User: I have two sequences. The target is SdhE, an FAD assembly factor from Alphaproteobacteria, possibly shown as a single domain: MTDDLEAARKRLSYRAHHRGTKEMDLILGPFADLFLPGYDATKLARFEAVLDQSDADLLSWVTGQSPLGQGADIELLGEVVAFAHKGLAK
The starting binder is a nanobody, numbered sequentially along the chain: EVQLVESGGGLVQPGGSLRLSCTASGMISLIIEMGWYRQAPGNQRELAATIINESITDYADSVKGRFTISRDKNTVYLQMNSLKPEDTAVYYCHLLAITLTGWVKEYWGQGTQVTVSS

Predicted complex (target, then binder):
């Protein structure tokens, strides 16, 4: 299902760039540009789960205003936070 | 709780070298970033070097080529070569981590003095 995988990458890239908040657009959009081309179906599903969280929850967590929810993908979310702090356009 | 233990500061002559280390311990689920900031008298604290995960590094322009940051698990190192008087400052270990209770938190060491003087 190679076409389904590319469709998923495009859909998730669009979602990452079109959040409801400027802060999350500036984090998730560039993150997706850099990493999604290399994701397999499993990693894309993990990233979709991150995108399914609300911007309010993600931003509150990234800024230290609330803890991560139960069952969250701590490793992938940690990569997102590391990217955000580094400011990676590279 | 989380603790940062720093070592390696001191007094050196211009052109000398020092190696700083900092070990993070406590209730940490994931280390996002570790690094070193410095503050000279009368100045704001500024980034010297930082490392994300164990490989992605960033350096202040004033230290590039002279300082090397590295990390082994919970310990970050700063190798400082070709030291200059303007490197004189208190150096603070910095940690950005996810705690065992799921919080993103940053932590600072107590600071270690580096003095570069004739």
């Amino acid at each position: 299902m190679t076409d389904d995988l590319e469709a998923a990458r495009k859909r998730l890239s669009y979602r990452a760039h079109h959040r409801g908040t400027k802060e999350m657009d500036l984090i998730l959009g560039p993150f997706a540009d850099l990493f999604l081309p290399g994701y397999d179906a499993t990693k894309l599903a993990r990233f979709e789960a991150v995108l399914d969280q609300s911007d309010a929850d993600l931003l509150s967590w990234v800024t230290g205003q609330s803890p991560l929810g139960q069952g969250a993908d701590i490793e992938l979310l940690g990569e997102v936070v590391a990217f955000a702090h580094k400011g990676l356009a590279k | 709780e989380v603790q940062l233990v720093e070592s390696g500061g001191g007094l050196v002559q211009p052109g000398g070298s020092l190696r700083l280390s900092c070990t993070a311990s406590g209730m940490i689920s994931l280390i996002i970033e570790m690094g070193w900031y410095r503050q000279a008298p009368g100045n704001q604290r500024e980034l010297a070097a930082t490392i994300i995960n164990e490989s992605i590094t960033d350096y202040a322009d004033s230290v590039k080529g002279r300082f090397t940051i590295s990390r082994d698990k919970n310990t970050v190192y700063l190798q400082m070569n070709s030291l200059k008087p303007e490197d004189t400052a208190v150096y603070y270990c910095h940690l950005l981590a996810i705690t065992l209770t799921g919080w993103v938190k940053e932590y600072w060491g107590q600071g270690t003095q580096v003095t570069v003087s004739s």
Where does the binder sit?

Advisor: It covers a patch built from helices and one loop of the target. The helices supply greasy residues (W61, I74, V81, A82), acidic ones (E75, E79) and, at one end, H85 and K86. The loop runs from G64 to L68. In the starting model, binder I32 in CDR1 rests against V81 and A82. In CDR2, I52 touches A82 and K86, while I56 and D58 lie along K86. CDR3 does the rest: L96 meets H85, I98 sits against W61 and I74, W103 covers G64 to P67, V104 touches W61, and the backbone of G102 hydrogen-bonds to W61 and L68. The structures, like every change in binding discussed here, are computed predictions and not measurements.

User: Start with G102 in CDR3. What does G to D at position 102 do?

Advisor: This variant is predicted to weaken binding, so the starting design remains the incumbent. G102 has no side chain, and its backbone bonds to W61 and L68 of the target. The model does not place D102 with any confidence, so its contacts can't be read. A likely reason is that a charged side chain suits this spot beside W61 and L68 poorly.

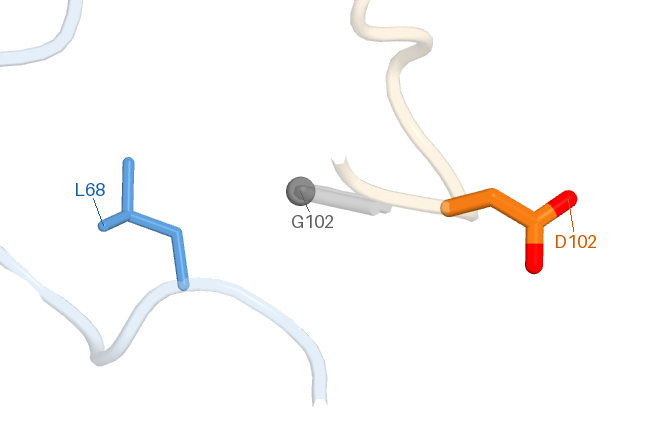
G to D at position 102 beside target L68, with the old side chain gray, the new one orange and the target blue. Only one of the repeated predictions is pictured each time, with dashes for its possible hydrogen bonds; some don't hold up in repeat predictions, and the text doesn't count them.

User: In CDR2, I52 lies against A82 and K86. What about I to T at position 52?

Advisor: Binding is predicted to strengthen, and T52 is carried forward. The smaller, polar T52 only grazes A82, and contacts to W61 from I98, G102 and V104 disappear. In exchange, binder E33 forms a salt bridge with target K86, and T50 hydrogen-bonds to the same lysine. Those polar contacts may outweigh the lost packing. One awkward feature appears too: binder E54 now lies near target E79, negative beside negative.

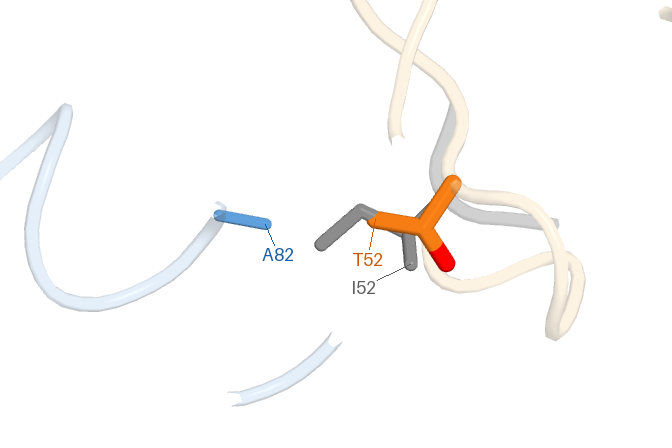
I to T at position 52, next to target A82.

User: Now CDR1. I32 touches G78, V81 and A82 in the new incumbent. Does I to L at position 32 matter, given that both are greasy?

Advisor: It does in the model: the variant underperforms the incumbent in silico and is dropped. L32 still reaches G78 and V81 but loses A82. Nearby, L96 no longer touches V81, and E106 loses its hydrogen bond to H85. The two side chains are the same size, so the difference probably lies in shape.

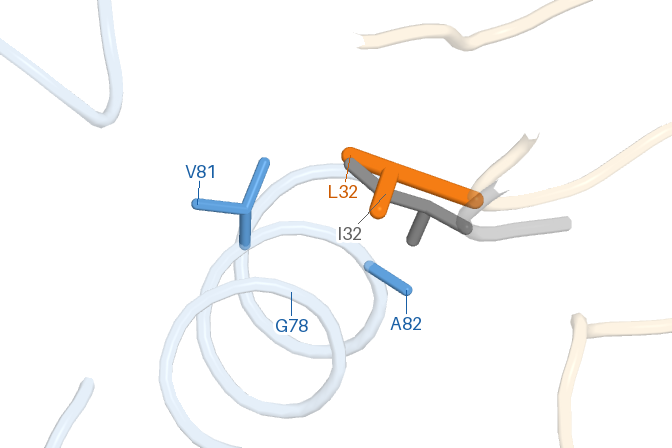
I to L at position 32, facing target G78, V81 and A82.

User: Next, a pair: L to Y at position 30 in CDR1, with A to Y at position 97 in CDR3. What happens?

Advisor: Together they are expected to help, and both tyrosines join the incumbent. The contacts don't explain why. Y30 lies against I74 and E75 just as L30 did, position 97 has no lasting contact with the target before or after, and I98 even loses its touch on I74. Nor can the gain be assigned to one substitution, since they were made together.

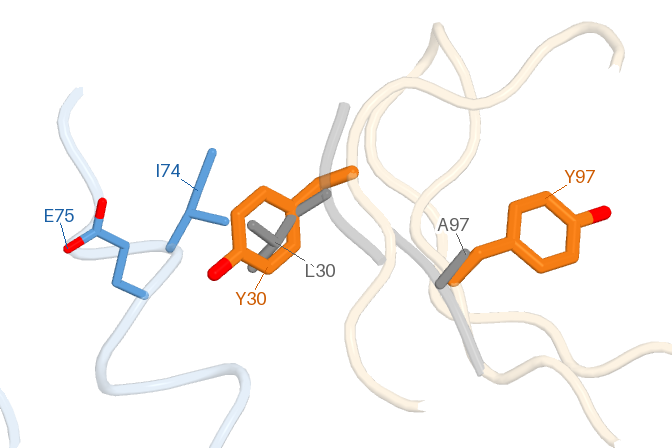
L to Y at position 30 and A to Y at position 97, with target I74 and E75.

User: T52 now hydrogen-bonds to target E79. What if it goes from T to A, while G102 becomes Y?

Advisor: That pair is predicted to weaken binding, so T52 and G102 stay. A52 loses both the hydrogen bond and the packing against E79. Y102 keeps the backbone bond to L68 and adds contact with that leucine. Around them, E54 moves away from E75 and pairs with K43, but its backbone bond to E79 is lost, as is L47's contact with K86. The missing polar contact at position 52 is a plausible cause, though the pairing leaves the share of G102Y unknown.

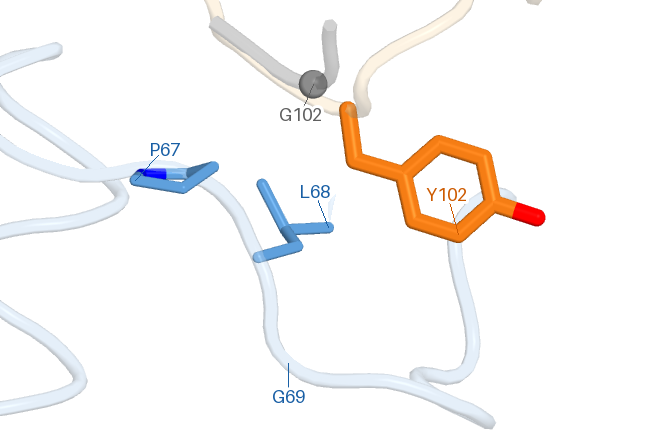
G to Y at position 102, near target P67, L68 and G69.

User: E54 sits close to the acidic E75. How does E to Q at position 54 fare, combined with W to Y at position 103?

Advisor: This variant outperforms the incumbent in silico and replaces it. Q54 still lies against E75 and E79, and its backbone still hydrogen-bonds to E79, but the negative charge facing E75 is gone. Y103 keeps Q65, S66 and P67 while giving up G64. Relief of the charge clash is a reasonable inference for the gain, yet the two substitutions are not separated.

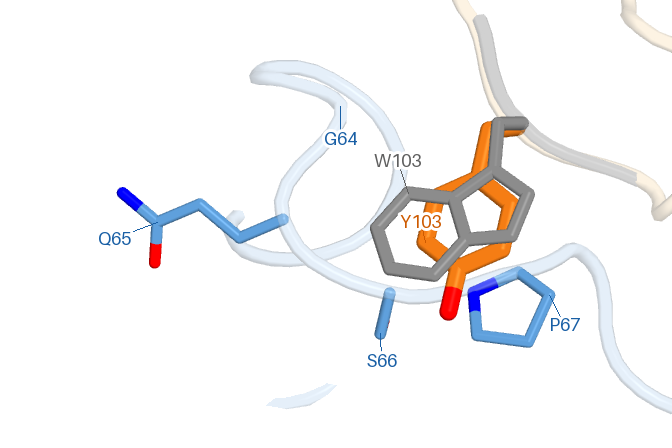
W to Y at position 103, over target G64, Q65, S66 and P67.

User: With those changes in place, what does G to D at position 102 do in this new background?

Advisor: It is predicted to weaken binding by a large margin, and G102 stays. D102 keeps the backbone bond to L68 but loses the one to W61, and the whole binder shifts. Y30 and Q54 pick up hydrogen bonds to E79, and I32 now touches E79. Against that, Y30 leaves I74, I32 leaves V81 and E33 leaves A82. As in the starting background, a charged side chain seems ill suited to this spot.

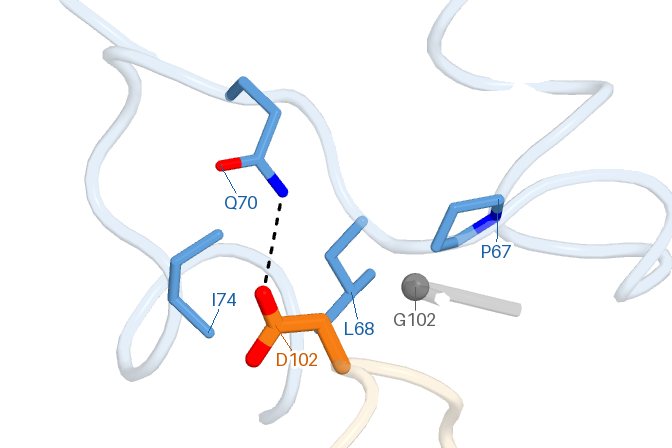
G to D at position 102 in the later background, with target P67, L68, Q70 and I74.

User: Consider two trims: I to V at position 32 and Y to N at position 103.

Advisor: The trimmed variant is expected to hurt binding, so the incumbent is unchanged. V32 still meets G78 and A82 but not V81. N103 keeps only P67, where Y103 also covered Q65 and S66. I98 gains contact with I74, evidently not enough to compensate. Both new side chains are smaller and cover less of the target, which probably explains the loss, though not how it divides between them.

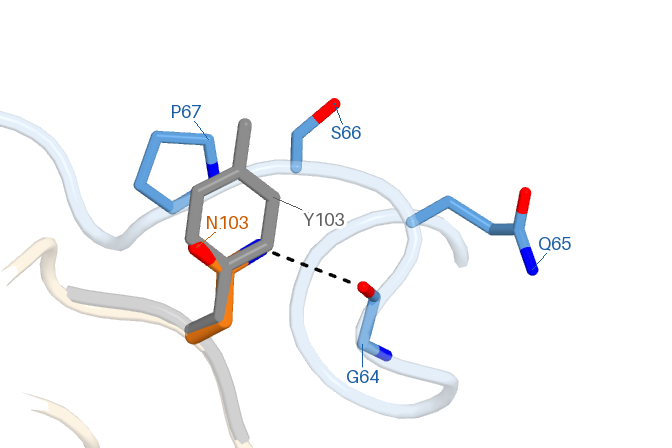
Y to N at position 103, beside target G64, Q65, S66 and P67.

User: Back to T52, which bonds to E79. What about T to D there, with H to Y at position 94?

Advisor: Binding is predicted to be much weaker, and neither substitution is kept. D52 has no lasting contact with the target, while Y94 merely brushes H85, as H94 did. D58 gains a salt bridge with K86 and E106 touches H85, but E33 loses A82, L47 loses K86 and Q54 loses E75. An acidic side chain near acidic E79 would be expected to repel it, so D52 is the likelier culprit, not a proven one.

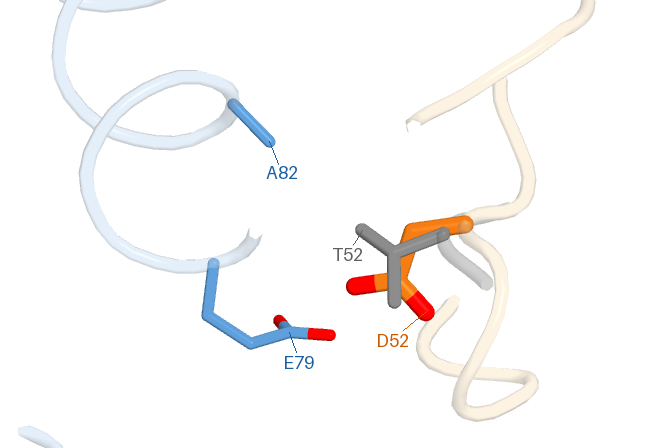
T to D at position 52, near target E79 and A82.

User: In CDR3, L96 lies against V81 and H85, and I98 lightly touches W61 and I74. What do L to R at position 96 and I to P at position 98 do?

Advisor: The pair is predicted to be far worse than the incumbent, which stands. Neither new residue is placed confidently, so the model offers no reliable contacts for them. Replacing greasy L96 with a charged arginine is a plausible source of trouble, but P98 was changed at the same time and could contribute.

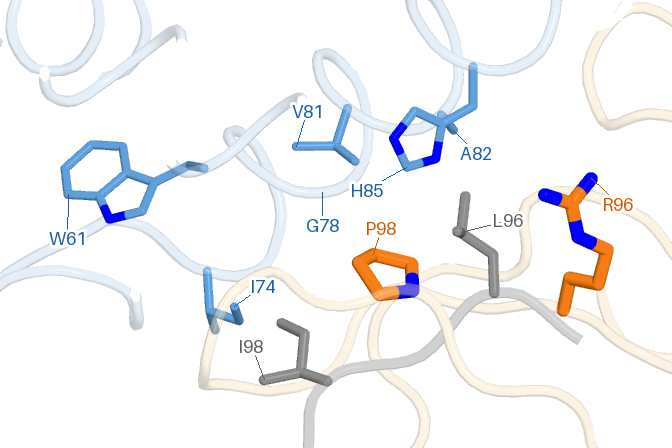
L to R at position 96 and I to P at position 98, with target W61, I74, G78, V81, A82 and H85.

User: T50 touches and hydrogen-bonds to K86. Would T to W at position 50 cover more?

Advisor: It covers more, but binding is predicted to weaken greatly, so T50 remains. W50 lies against both A82 and K86, yet the hydrogen bond to K86 is gone. So are E33's salt bridge with K86 and L47's contact with it. This substitution was made alone, so the result belongs to it. The large ring probably disrupts the polar arrangement around the lysine.

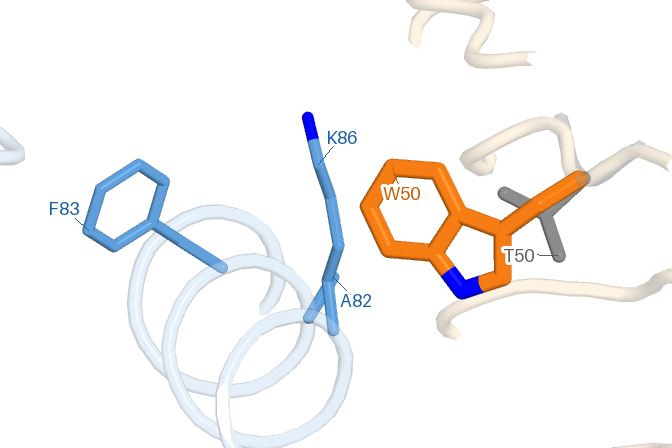
T to W at position 50, against target A82, F83 and K86.

User: What about I to P at position 98 with E to W at position 106, where E106 hydrogen-bonds to H85?

Advisor: The combination underperforms the incumbent in silico and is set aside. W106 keeps the hydrogen bond to H85 and adds packing against H85 and T63. P98 skims L68 and I74, no longer W61. The cost shows up next door: I32 loses V81 and A82, and L96 loses H85. That lost greasy contact may outweigh what W106 gains, but which substitution causes it is unclear.

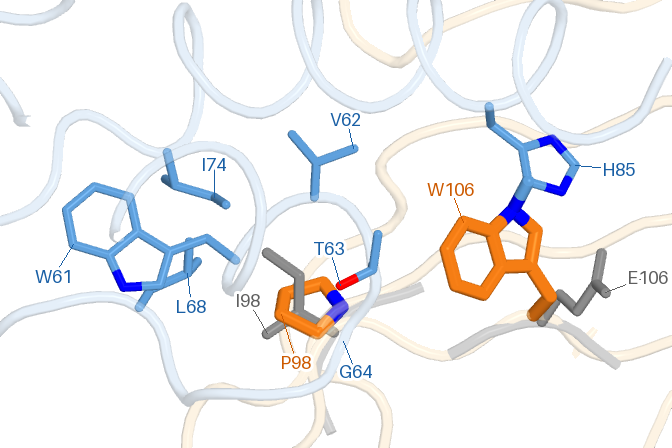
I to P at position 98 and E to W at position 106, with target W61, V62, T63, G64, L68, I74 and H85.

User: And two milder changes, I to V at position 98 and Y to F at position 103?

Advisor: Predicted binding is about the same, so the incumbent is not replaced. V98 brushes I74 but no longer W61, and F103 covers Q65, S66 and P67 just as Y103 does. The simplest reading is that the ring at 103 matters more than its hydroxyl, unless two small effects cancel.

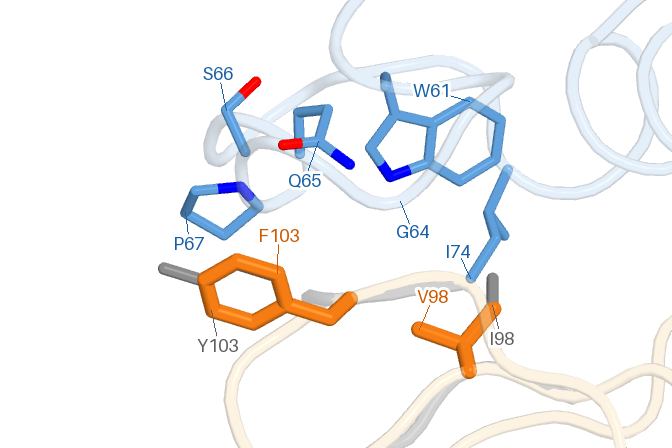
I to V at position 98 and Y to F at position 103, with target W61, G64, Q65, S66, P67 and I74.

User: How about leucine at two places, Y to L at position 30 and G to L at position 102?

Advisor: This variant is expected to hurt, and Y30 and G102 are retained. L30 makes the same contacts with I74 and E75 as Y30. L102 packs against L68 and keeps the backbone bond there, but the one to W61 is lost. Q54 also leaves E75, while I98 gains I74. The lost bond to W61 is one possible reason; the loss of Y30 may matter as well.

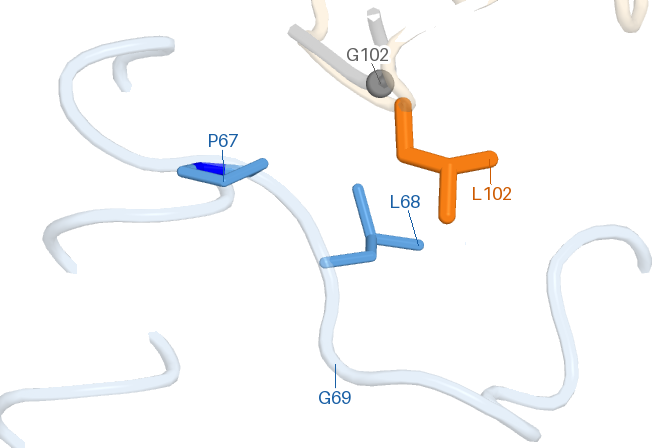
G to L at position 102, near target P67, L68 and G69.

User: What happens with S to G at position 55 and Y to F at position 97?

Advisor: Essentially nothing: the prediction is level with the incumbent, which stays. Neither position has lasting contact with the target before or after, which fits the flat result. It also suggests that the hydroxyl of Y97 is not important.

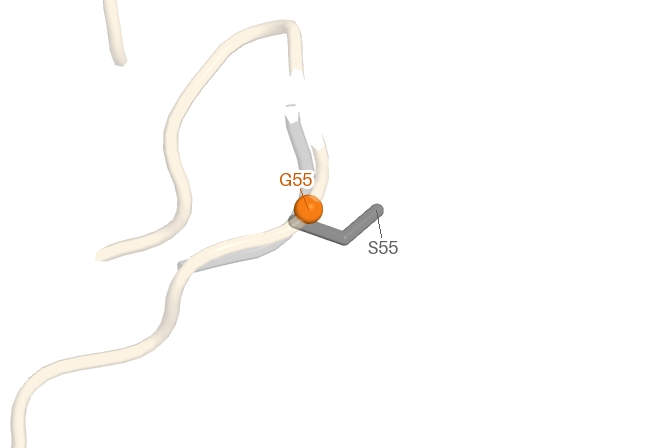
S to G at position 55, with no target residue close enough to be drawn.

User: Try Y to E at position 103 and V to I at position 104, where V104 touches W61 and V81.

Advisor: Together they are predicted to weaken binding, and the incumbent holds. E103 barely reaches P67, giving up Q65 and S66. I104 keeps W61 and V81 and adds V62, so its contacts show no loss. Swapping an aromatic ring for a charged chain at 103 is the likelier problem, though the pair was not split.

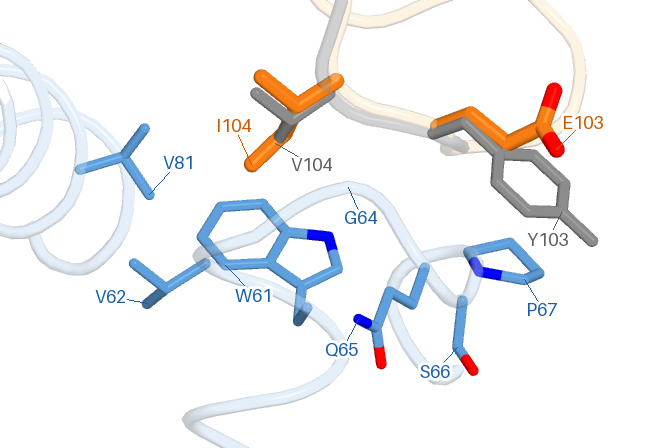
Y to E at position 103 and V to I at position 104, with target W61, V62, G64, Q65, S66, P67 and V81.

User: Which design is best overall, then?

Advisor: The incumbent carrying T52, Y30, Y97, Q54 and Y103, which is predicted to bind far better than the starting design: EVQLVESGGGLVQPGGSLRLSCTASGMISYIIEMGWYRQAPGNQRELAATITNQSITDYADSVKGRFTISRDKNTVYLQMNSLKPEDTAVYYCHLLYITLTGYVKEYWGQGTQVTVSS

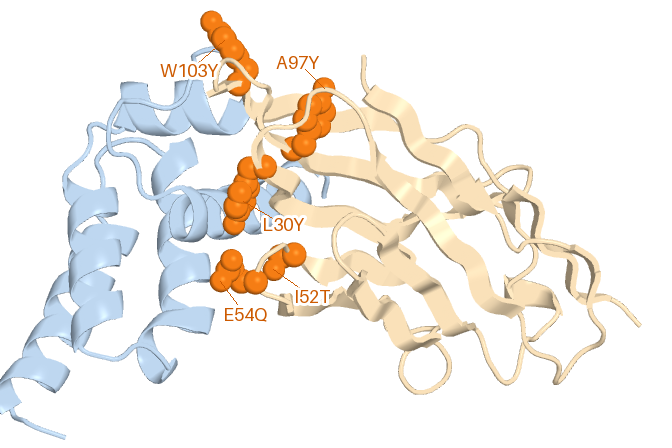
The whole final complex, target pale blue and binder pale orange, with the side chains that differ from the start as orange spheres.

User: So what does this target want from a binder?

Advisor: The predictions favor matching each part of the patch with its own chemistry. Around K86, they favor a compact polar T50 beside an acidic E33; a bulky tryptophan at 50 is strongly disfavored. Facing E75 and E79, they favor neutral polar side chains, T52 and Q54. Isoleucine at 52 does worse than threonine, and the variants with alanine or aspartate there also lose, though each carried a second substitution.

Against G78, V81 and A82, I32 is the best choice tried: leucine alone is worse, and valine loses in a pair. L96 adds greasy contact with V81 and H85, and a pair that puts arginine there does very badly. Over the loop from Q65 to P67, position 103 favors an aromatic ring. Tyrosine and phenylalanine look interchangeable, while asparagine and glutamate appear in losing pairs.

Keep G102, whose backbone bonds to W61 and L68. Aspartate there fails on its own in two backgrounds, and tyrosine and leucine both sit in losing pairs. Y30 and Y97 arrived together in a gain the contacts don't explain, so treat them as useful but unresolved. Above all, avoid placing negative charge against E75 and E79, or trading the polar contacts at K86 for sheer bulk.